# Mutations in a minibinder against neuronal cell adhesion molecule

The target is a fibronectin type-III domain of human neuronal cell adhesion molecule.

Target sequence: QAVNPRISNLTAAAAETYANISWEYEGPEHVNFYVEYGVAGSKEEWRKEIVNGSRSFFGLKGLMPGTAYKVRVGAVGDSGFVSSEDVFETGPA

Starting binder sequence: SRLGPDDLVTVTARIEDERGERDVEVTFRPGDAPPPLRTAYLAFRRAARRLIARGPDGVTEEDWRETRAVKAELRRAARERAERARQ

The two are predicted to dock like this:
Amino acid sequence: QAVNPRISNLTAAAAETYANISWEYEGPEHVNFYVEYGVAGSKEEWRKEIVNGSRSFFGLKGLMPGTAYKVRVGAVGDSGFVSSEDVFETGPA
Amino acid sequence: SRLGPDDLVTVTARIEDERGERDVEVTFRPGDAPPPLRTAYLAFRRAARRLIARGPDGVTEEDWRETRAVKAELRRAARERAERARQ
């Protein structure tokens, strides 16, 4: 098992109302990922999705067009929580 | 869809210098970019558009493997530009 788990290479490809995201993970097997996202700069509570640890990609749905979003992918490991984040913008309506 | 503004693209690159490893942002206009950077950006844009065409539920692991590879190339080209600009 890796001593220092890491989430890296978080990548997003966004349409108008959805975005496909992917990441790389090094660390213990069978960990679930937490995918959190919300409008960049908003104080509203972020949406949270749980993704099985065997997958390293996820589709975000129900997004507003022409809107900047922040996304964070995290995992709980033996030595704590690791995460990576990115910002993307959806296409115009 | 878009990956950013039509005339500006920002890519994060990891660099290492006497202060250690850190992330820097590299901003460029694709039309003004040196060929290695422009080529890597266009490859990434094509891959991203393919993912979008698949929809949120239609993306395969193979699609993502390709997209991650071309993004890594883009980050590498951005890092090289950032390092040359510092000289």
């Amino acid at each position: 098992q890796a001593v220092n788990p890491r989430i890296s290479n978080l990548t997003a490809a966004a349409a108008e109302t959805y975005a496909n995201i992917s990441w790389e993970y090094e660390g213990p097997e069978h960990v679930n990922f937490y995918v959190e996202y919300g409008v960049a700069g908003s104080k509203e509570e972020w949406r949270k999705e749980i993704v099985n640890g065997s997958r390293s990609f996820f589709g975000l749905k129900g997004l507003m067009p022409g809107t900047a979003y922040k996304v964070r992918v995290g995992a709980v490991g033996d030595s704590g929580f690791v995460s990576s984040e990115d910002v993307f913008e959806t296409g115009p309506a | 869809s878009r990956l950013g503004p039509d005339d500006l693209v920002t890519v994060t690159a990891r660099i290492e210098d006497e202060r250690g490893e850190r992330d820097v942002e590299v901003t460029f206009r694709p039309g003004d970019a040196p060929p290695p950077l422009r080529t890597a950006y266009l490859a990434f844009r094509r891959a991203a558009r393919r993912l979008i065409a698949r929809g949120p539920d239609g993306v395969t692991e193979e699609d993502w493997r390709e997209t991650r590879a071309v993004k890594a190339e883009l980050r590498r080209a951005a890092r090289e530009r950032a390092e040359r600009a510092r000289q």

Every structure here, and every gain, loss or lack of change in binding, is computed rather than measured.

## Trial 1: L51D

The starting binder is the first template. What happens when its L51, in helix 1, becomes aspartate?

Result: L51D is predicted to impair binding, so the template stays. A hydrophobic side chain gives way to a charged one, but neither design docks reliably, so contacts cannot explain the loss.

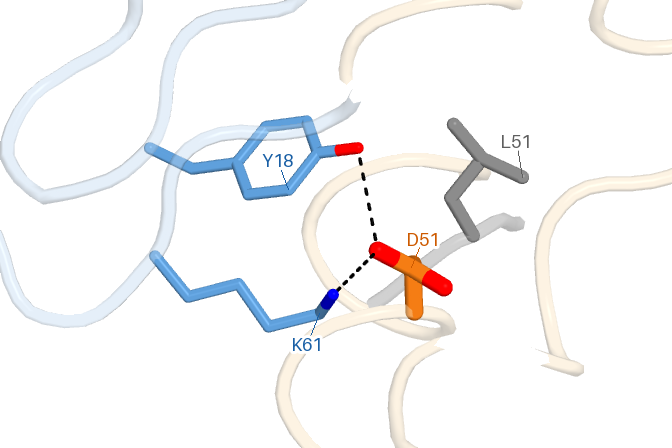
L51D near target Y18 and K61, with the old binder overlaid on the new pose, the old side chain gray, the new one orange and target residues blue. In every panel, a dashed line is a polar contact in that particular model; the text follows the consensus of the predictions, so the two can differ.

## Trial 2: G55P

Binder G55 lies in the loop between the helices. How does proline fare there?

Result: The predicted effect is negative, and glycine stays. Proline may restrict a loop that needs glycine's backbone freedom, though there is no dependable pose to check this against.

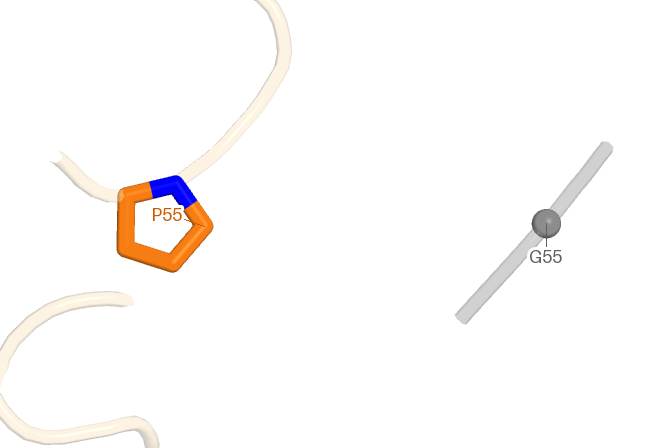
G55P, with the old binder overlaid on the new pose and no target residue near enough to draw.

## Trial 3: E61W

What follows from replacing E61, in the binder's helix 2, with tryptophan?

Result: E61W is expected to hurt binding and is dropped. It trades a negative charge for a large aromatic ring. The binder's placement is uncertain before and after, leaving the cause open.

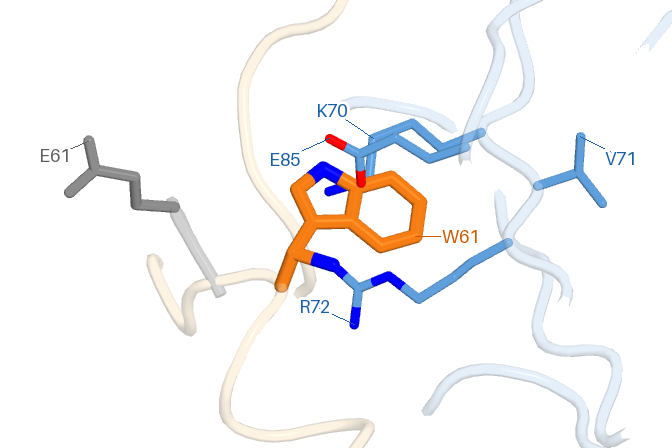
E61W near target K70, V71, R72 and E85, with the old binder overlaid on the new pose.

## Trial 4: G55Y

How does the binder respond to tyrosine at loop position 55?

Result: This variant is predicted to bind worse and is set aside. Neither pose can be trusted, but losses with both proline and tyrosine suggest that the loop favors glycine itself.

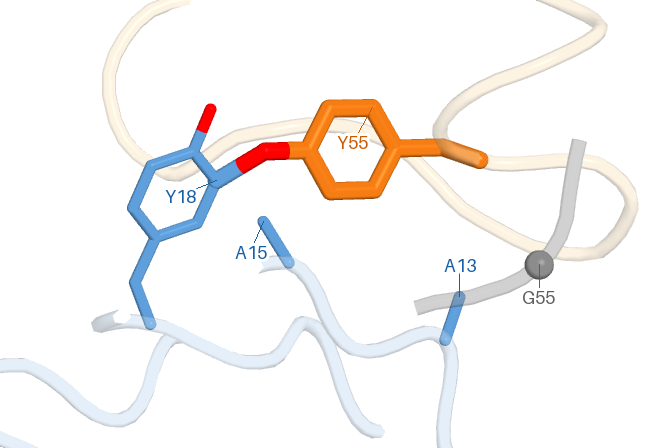
G55Y near target A13, A15 and Y18, with the old binder overlaid on the new pose.

## Trial 5: E61L

What does leucine do in place of binder E61?

Result: The mutation is predicted to impair binding, and E61 remains. Leucine, like tryptophan, replaces charge with hydrophobic surface. That may be their shared cost, although no reliable contacts are available to support the idea.

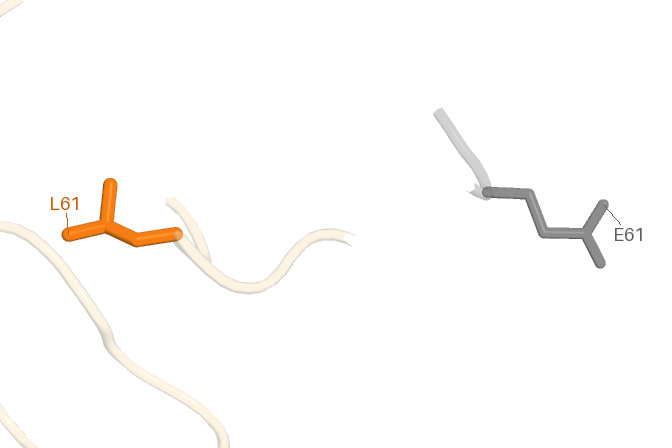
E61L, with the old binder overlaid on the new pose and no target residue within drawing range.

## Trial 6: R2E

Binder R2 sits in a loop at the N-terminus. What is the effect of reversing its charge?

Result: Predicted binding is about the same, and the template is unchanged. The binder has no well-defined position on the target with either charge.

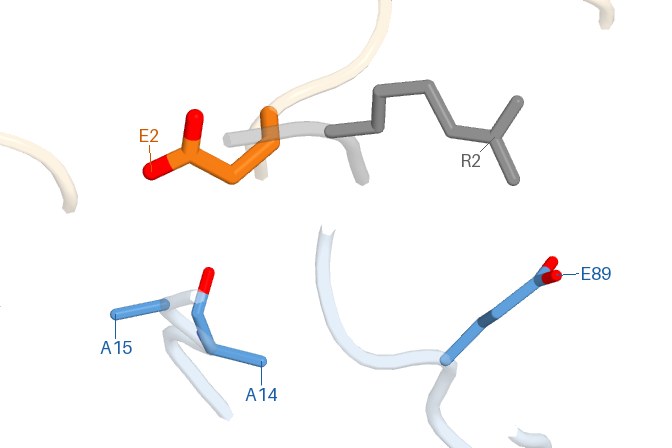
R2E with target A14, A15 and E89.

## Trial 7: R2V

What if binder R2 becomes a small, hydrophobic valine?

Result: The predicted effect is neutral, so R2 stays. Docking remains unresolved. With positive, negative and nonpolar side chains faring alike, this position seems to matter little in the starting design.

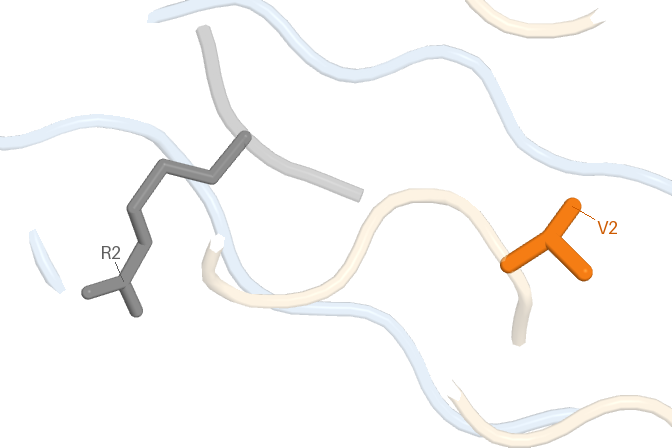
R2V, with the old binder overlaid on the new pose and no target residue near enough to draw.

## Trial 8: I52V

What comes of shortening I52, in the binder's helix 1, to valine?

Result: I52V is predicted to bind far better and becomes the template. A credible pose now emerges, in which binder V52 rests against target A13 and A15 while its backbone hydrogen-bonds to target Y18.

Valine keeps isoleucine's branched, hydrophobic character with one carbon fewer. Alanines offer a shallow surface, so the shorter side chain may let the helix approach closely enough for its backbone to bond. This is an inference, since I52 has no dependable contacts for comparison.

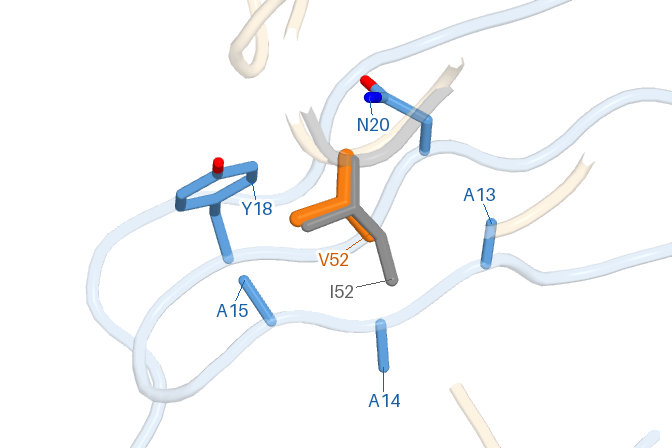
I52V with target A13, A14, A15, Y18 and N20.

## Trial 9: A48L

Binder A48 lies one helical turn from V52. How does leucine fare here?

Result: A48L is expected to help binding, and it joins I52V in the template. Alanine only grazes target A13, whereas leucine packs against it. The longer side chain probably fills a gap and extends the hydrophobic patch beside binder V52.

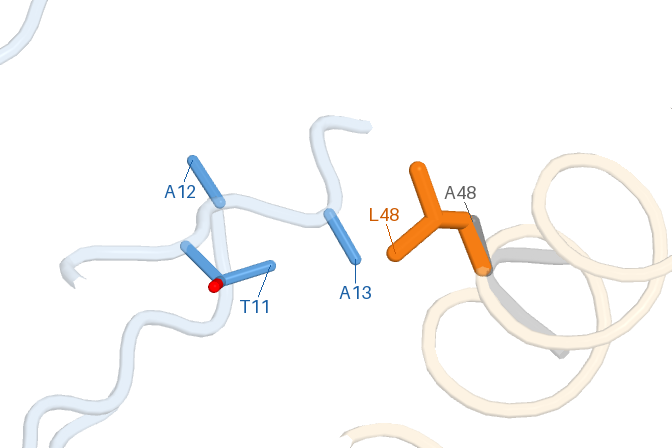
A48L with target T11, A12 and A13.

## Trial 10: R68A

What happens when R68, in the binder's helix 2, is cut back to alanine?

Result: The predicted effect is strongly negative, and the mutation is discarded. Arginine lies against target E24, forms a salt bridge with it, and hydrogen-bonds to target S56 and the backbone of target W23. Alanine keeps no lasting contact.

The binder also shifts. Its W64 loses target T11 and N20, and its V59 takes up contact with target F57 as its E61 loses it. A long side chain at position 68 appears to help hold helix 2 in place.

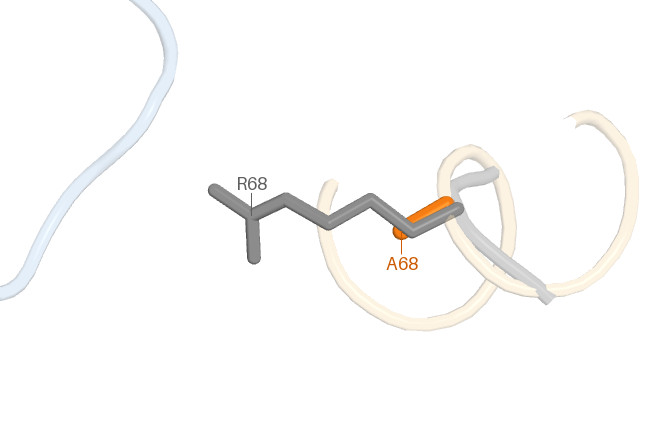
R68A, with the old binder overlaid on the new pose.

## Trial 11: R68Y

How does tyrosine compare with arginine at binder position 68?

Result: R68Y is predicted to improve binding and is carried forward with A48L/I52V. Tyrosine packs across target N9, T11, S22, W23 and E24. It also hydrogen-bonds to the backbones of target N9, S22 and W23 and to the side chain of that serine.

The salt bridge to target E24 and the bond to target S56 disappear, as does the bond from binder K71 to the backbone of target L10. The ring's broad coverage of the strands plausibly outweighs these losses.

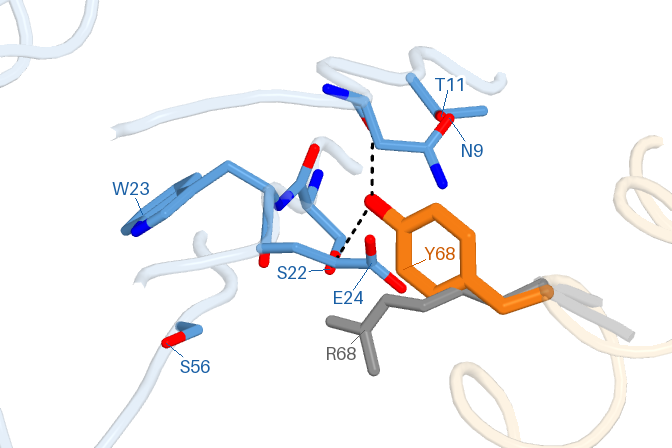
R68Y with target N9, T11, S22, W23, E24 and S56.

## Trial 12: E61D

What is the effect of shortening binder E61 to aspartate, which keeps the charge?

Result: Binding is expected to change little, and the template retains E61. Either acid merely brushes target F57, so side-chain length has little to act on. A preference for charge would fit the tryptophan and leucine trials, though those used an earlier template.

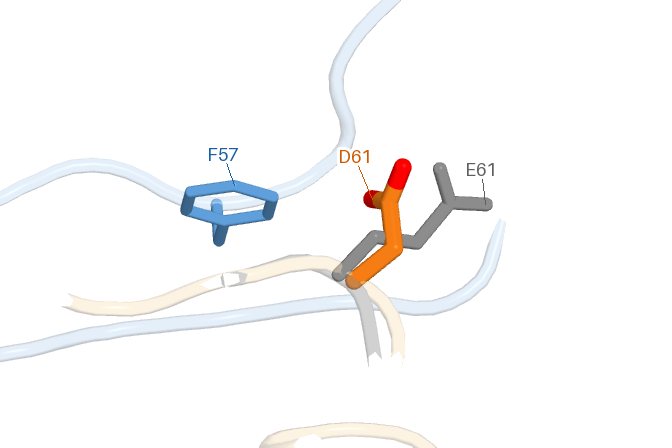
E61D with target F57.

## Trial 13: W64M

What does methionine do in place of W64, in the binder's helix 2?

Result: W64M is predicted to bind far worse, so tryptophan stays. Its ring system spans target T11, N20, I21, S22 and F57, and with methionine the binder no longer docks convincingly. Methionine is also hydrophobic, but a thin, flexible chain probably cannot cover neighboring strands as a broad, rigid ring does.

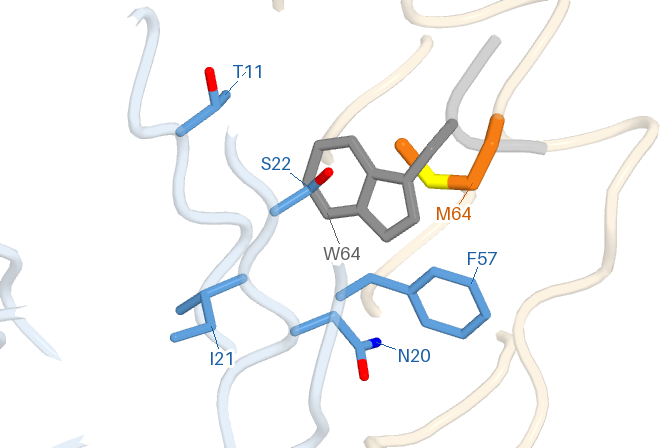
W64M overlaid on the template's pose, with target T11, N20, I21, S22 and F57.

## Trial 14: P56M

Binder P56 sits in the loop between the helices. What follows when it becomes methionine?

Result: The mutation is expected to hurt binding and is not kept. Both side chains lie against target Y18 and K61, but neighboring binder D57 loses its salt bridge with that lysine. Proline's rigidity may shape the loop so that the aspartate meets its partner.

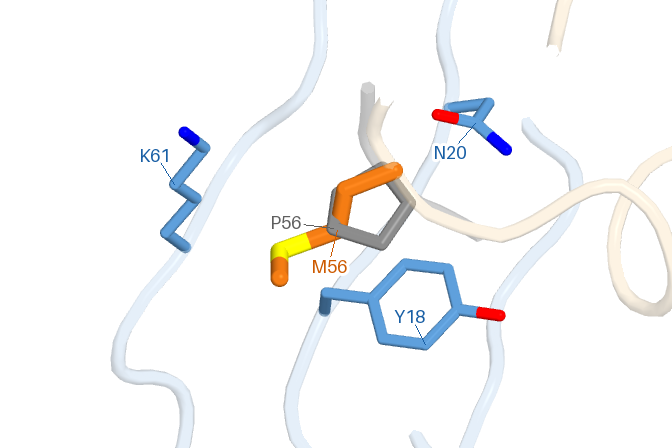
P56M with target Y18, N20 and K61.

## Trial 15: G55V

How does the current template respond to valine at loop position 55?

Result: G55V is predicted to impair binding severely, and glycine remains. The backbone of binder G55 hydrogen-bonds to target N20, whereas the variant has no reliable pose. Proline, tyrosine and valine all fare worse here, suggesting that the loop needs a backbone shape suited to glycine or lacks room for a side chain.

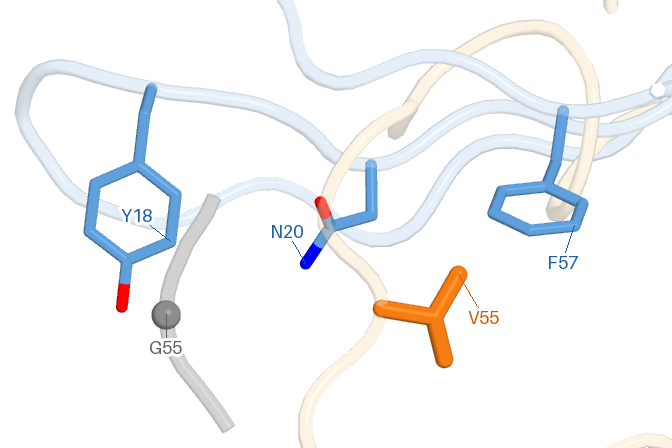
G55V overlaid on the template's pose, with target Y18, N20 and F57.

## Trial 16: Y68F

What happens when binder Y68 becomes phenylalanine, the same ring without a hydroxyl?

Result: The predicted effect is roughly neutral, and the template keeps Y68. Phenylalanine gives up tyrosine's hydrogen bonds but still covers target N9, T11, S22, W23 and E24. This points to ring packing as the main contribution. The hydrogen bonds may add little because they replace bonds to water.

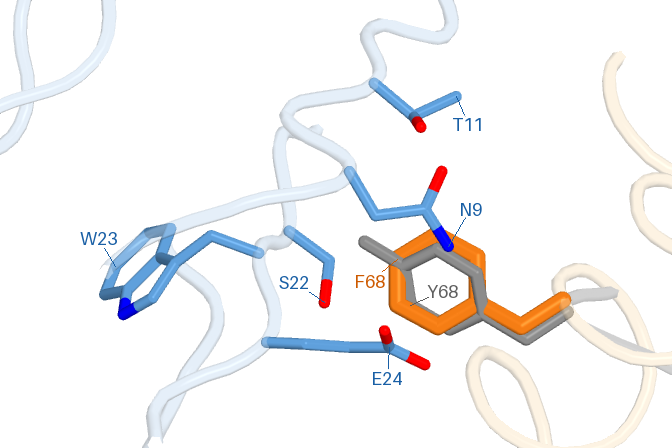
Y68F with target N9, T11, S22, W23 and E24.

## Trial 17: F44S

What comes of replacing F44, in the binder's helix 1, with serine?

Result: F44S is expected to hurt binding greatly, so the template stands. Phenylalanine rests on target T11, while the small, polar serine makes no persistent contact. Binder L48 also loses its packing against target A13, and binder K71 its hydrogen bond to target N9. The ring therefore seems to support contacts from both helices.

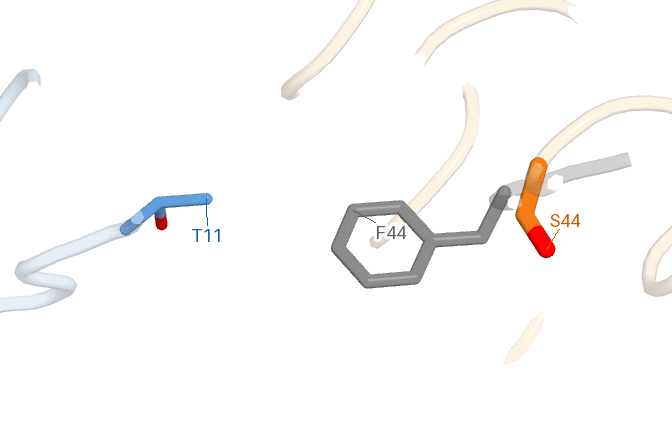
F44S with target T11.

## The design with A48L/I52V/R68Y

The best design overall carries A48L/I52V/R68Y. It is predicted to bind far better than the start, and its interface is modelled with confidence.

Final binder sequence: SRLGPDDLVTVTARIEDERGERDVEVTFRPGDAPPPLRTAYLAFRRALRRLVARGPDGVTEEDWRETYAVKAELRRAARERAERARQ

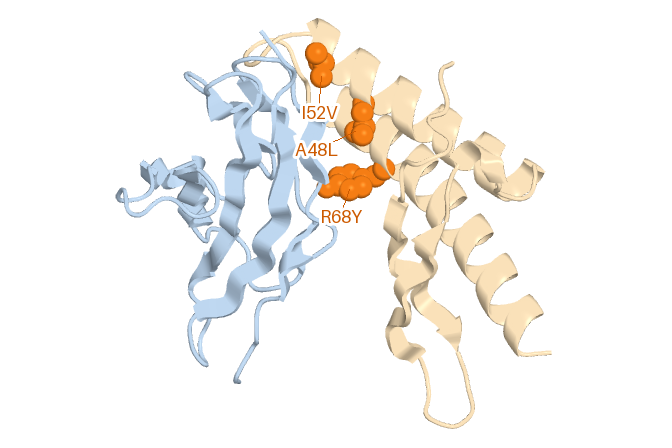
The whole final complex, with the target pale blue, the binder pale orange and side chains that differ from the start as orange spheres.

## What this target wants from a binder

The predictions favor aromatic side chains laid across the target's strands. Binder F44, W64 and Y68 all meet target T11, with W64 extending to target N20 and F57, and Y68 to target S22, W23 and E24. Tyrosine and phenylalanine serve about equally at position 68. Nearby, binder K71 hydrogen-bonds to target N9 and T11, though no trial mutates it.

Against the target's alanine patch, A13 to A15, the predictions favor carefully sized hydrophobic residues: leucine over alanine at binder position 48, but valine over isoleucine at 52. Binder L51 also packs against target A13, which may be why aspartate suits that position poorly.

In the binder's loop, the favored arrangement keeps G55 for its backbone bond to target N20, P56 against target Y18 and K61, and an acidic D57 paired with that lysine. Binder V59 adds packing against target N20.

The predictions argue against alanine at binder position 68, serine at 44, methionine at 64 or 56, replacement of G55, aspartate at 51, and tryptophan or leucine at 61.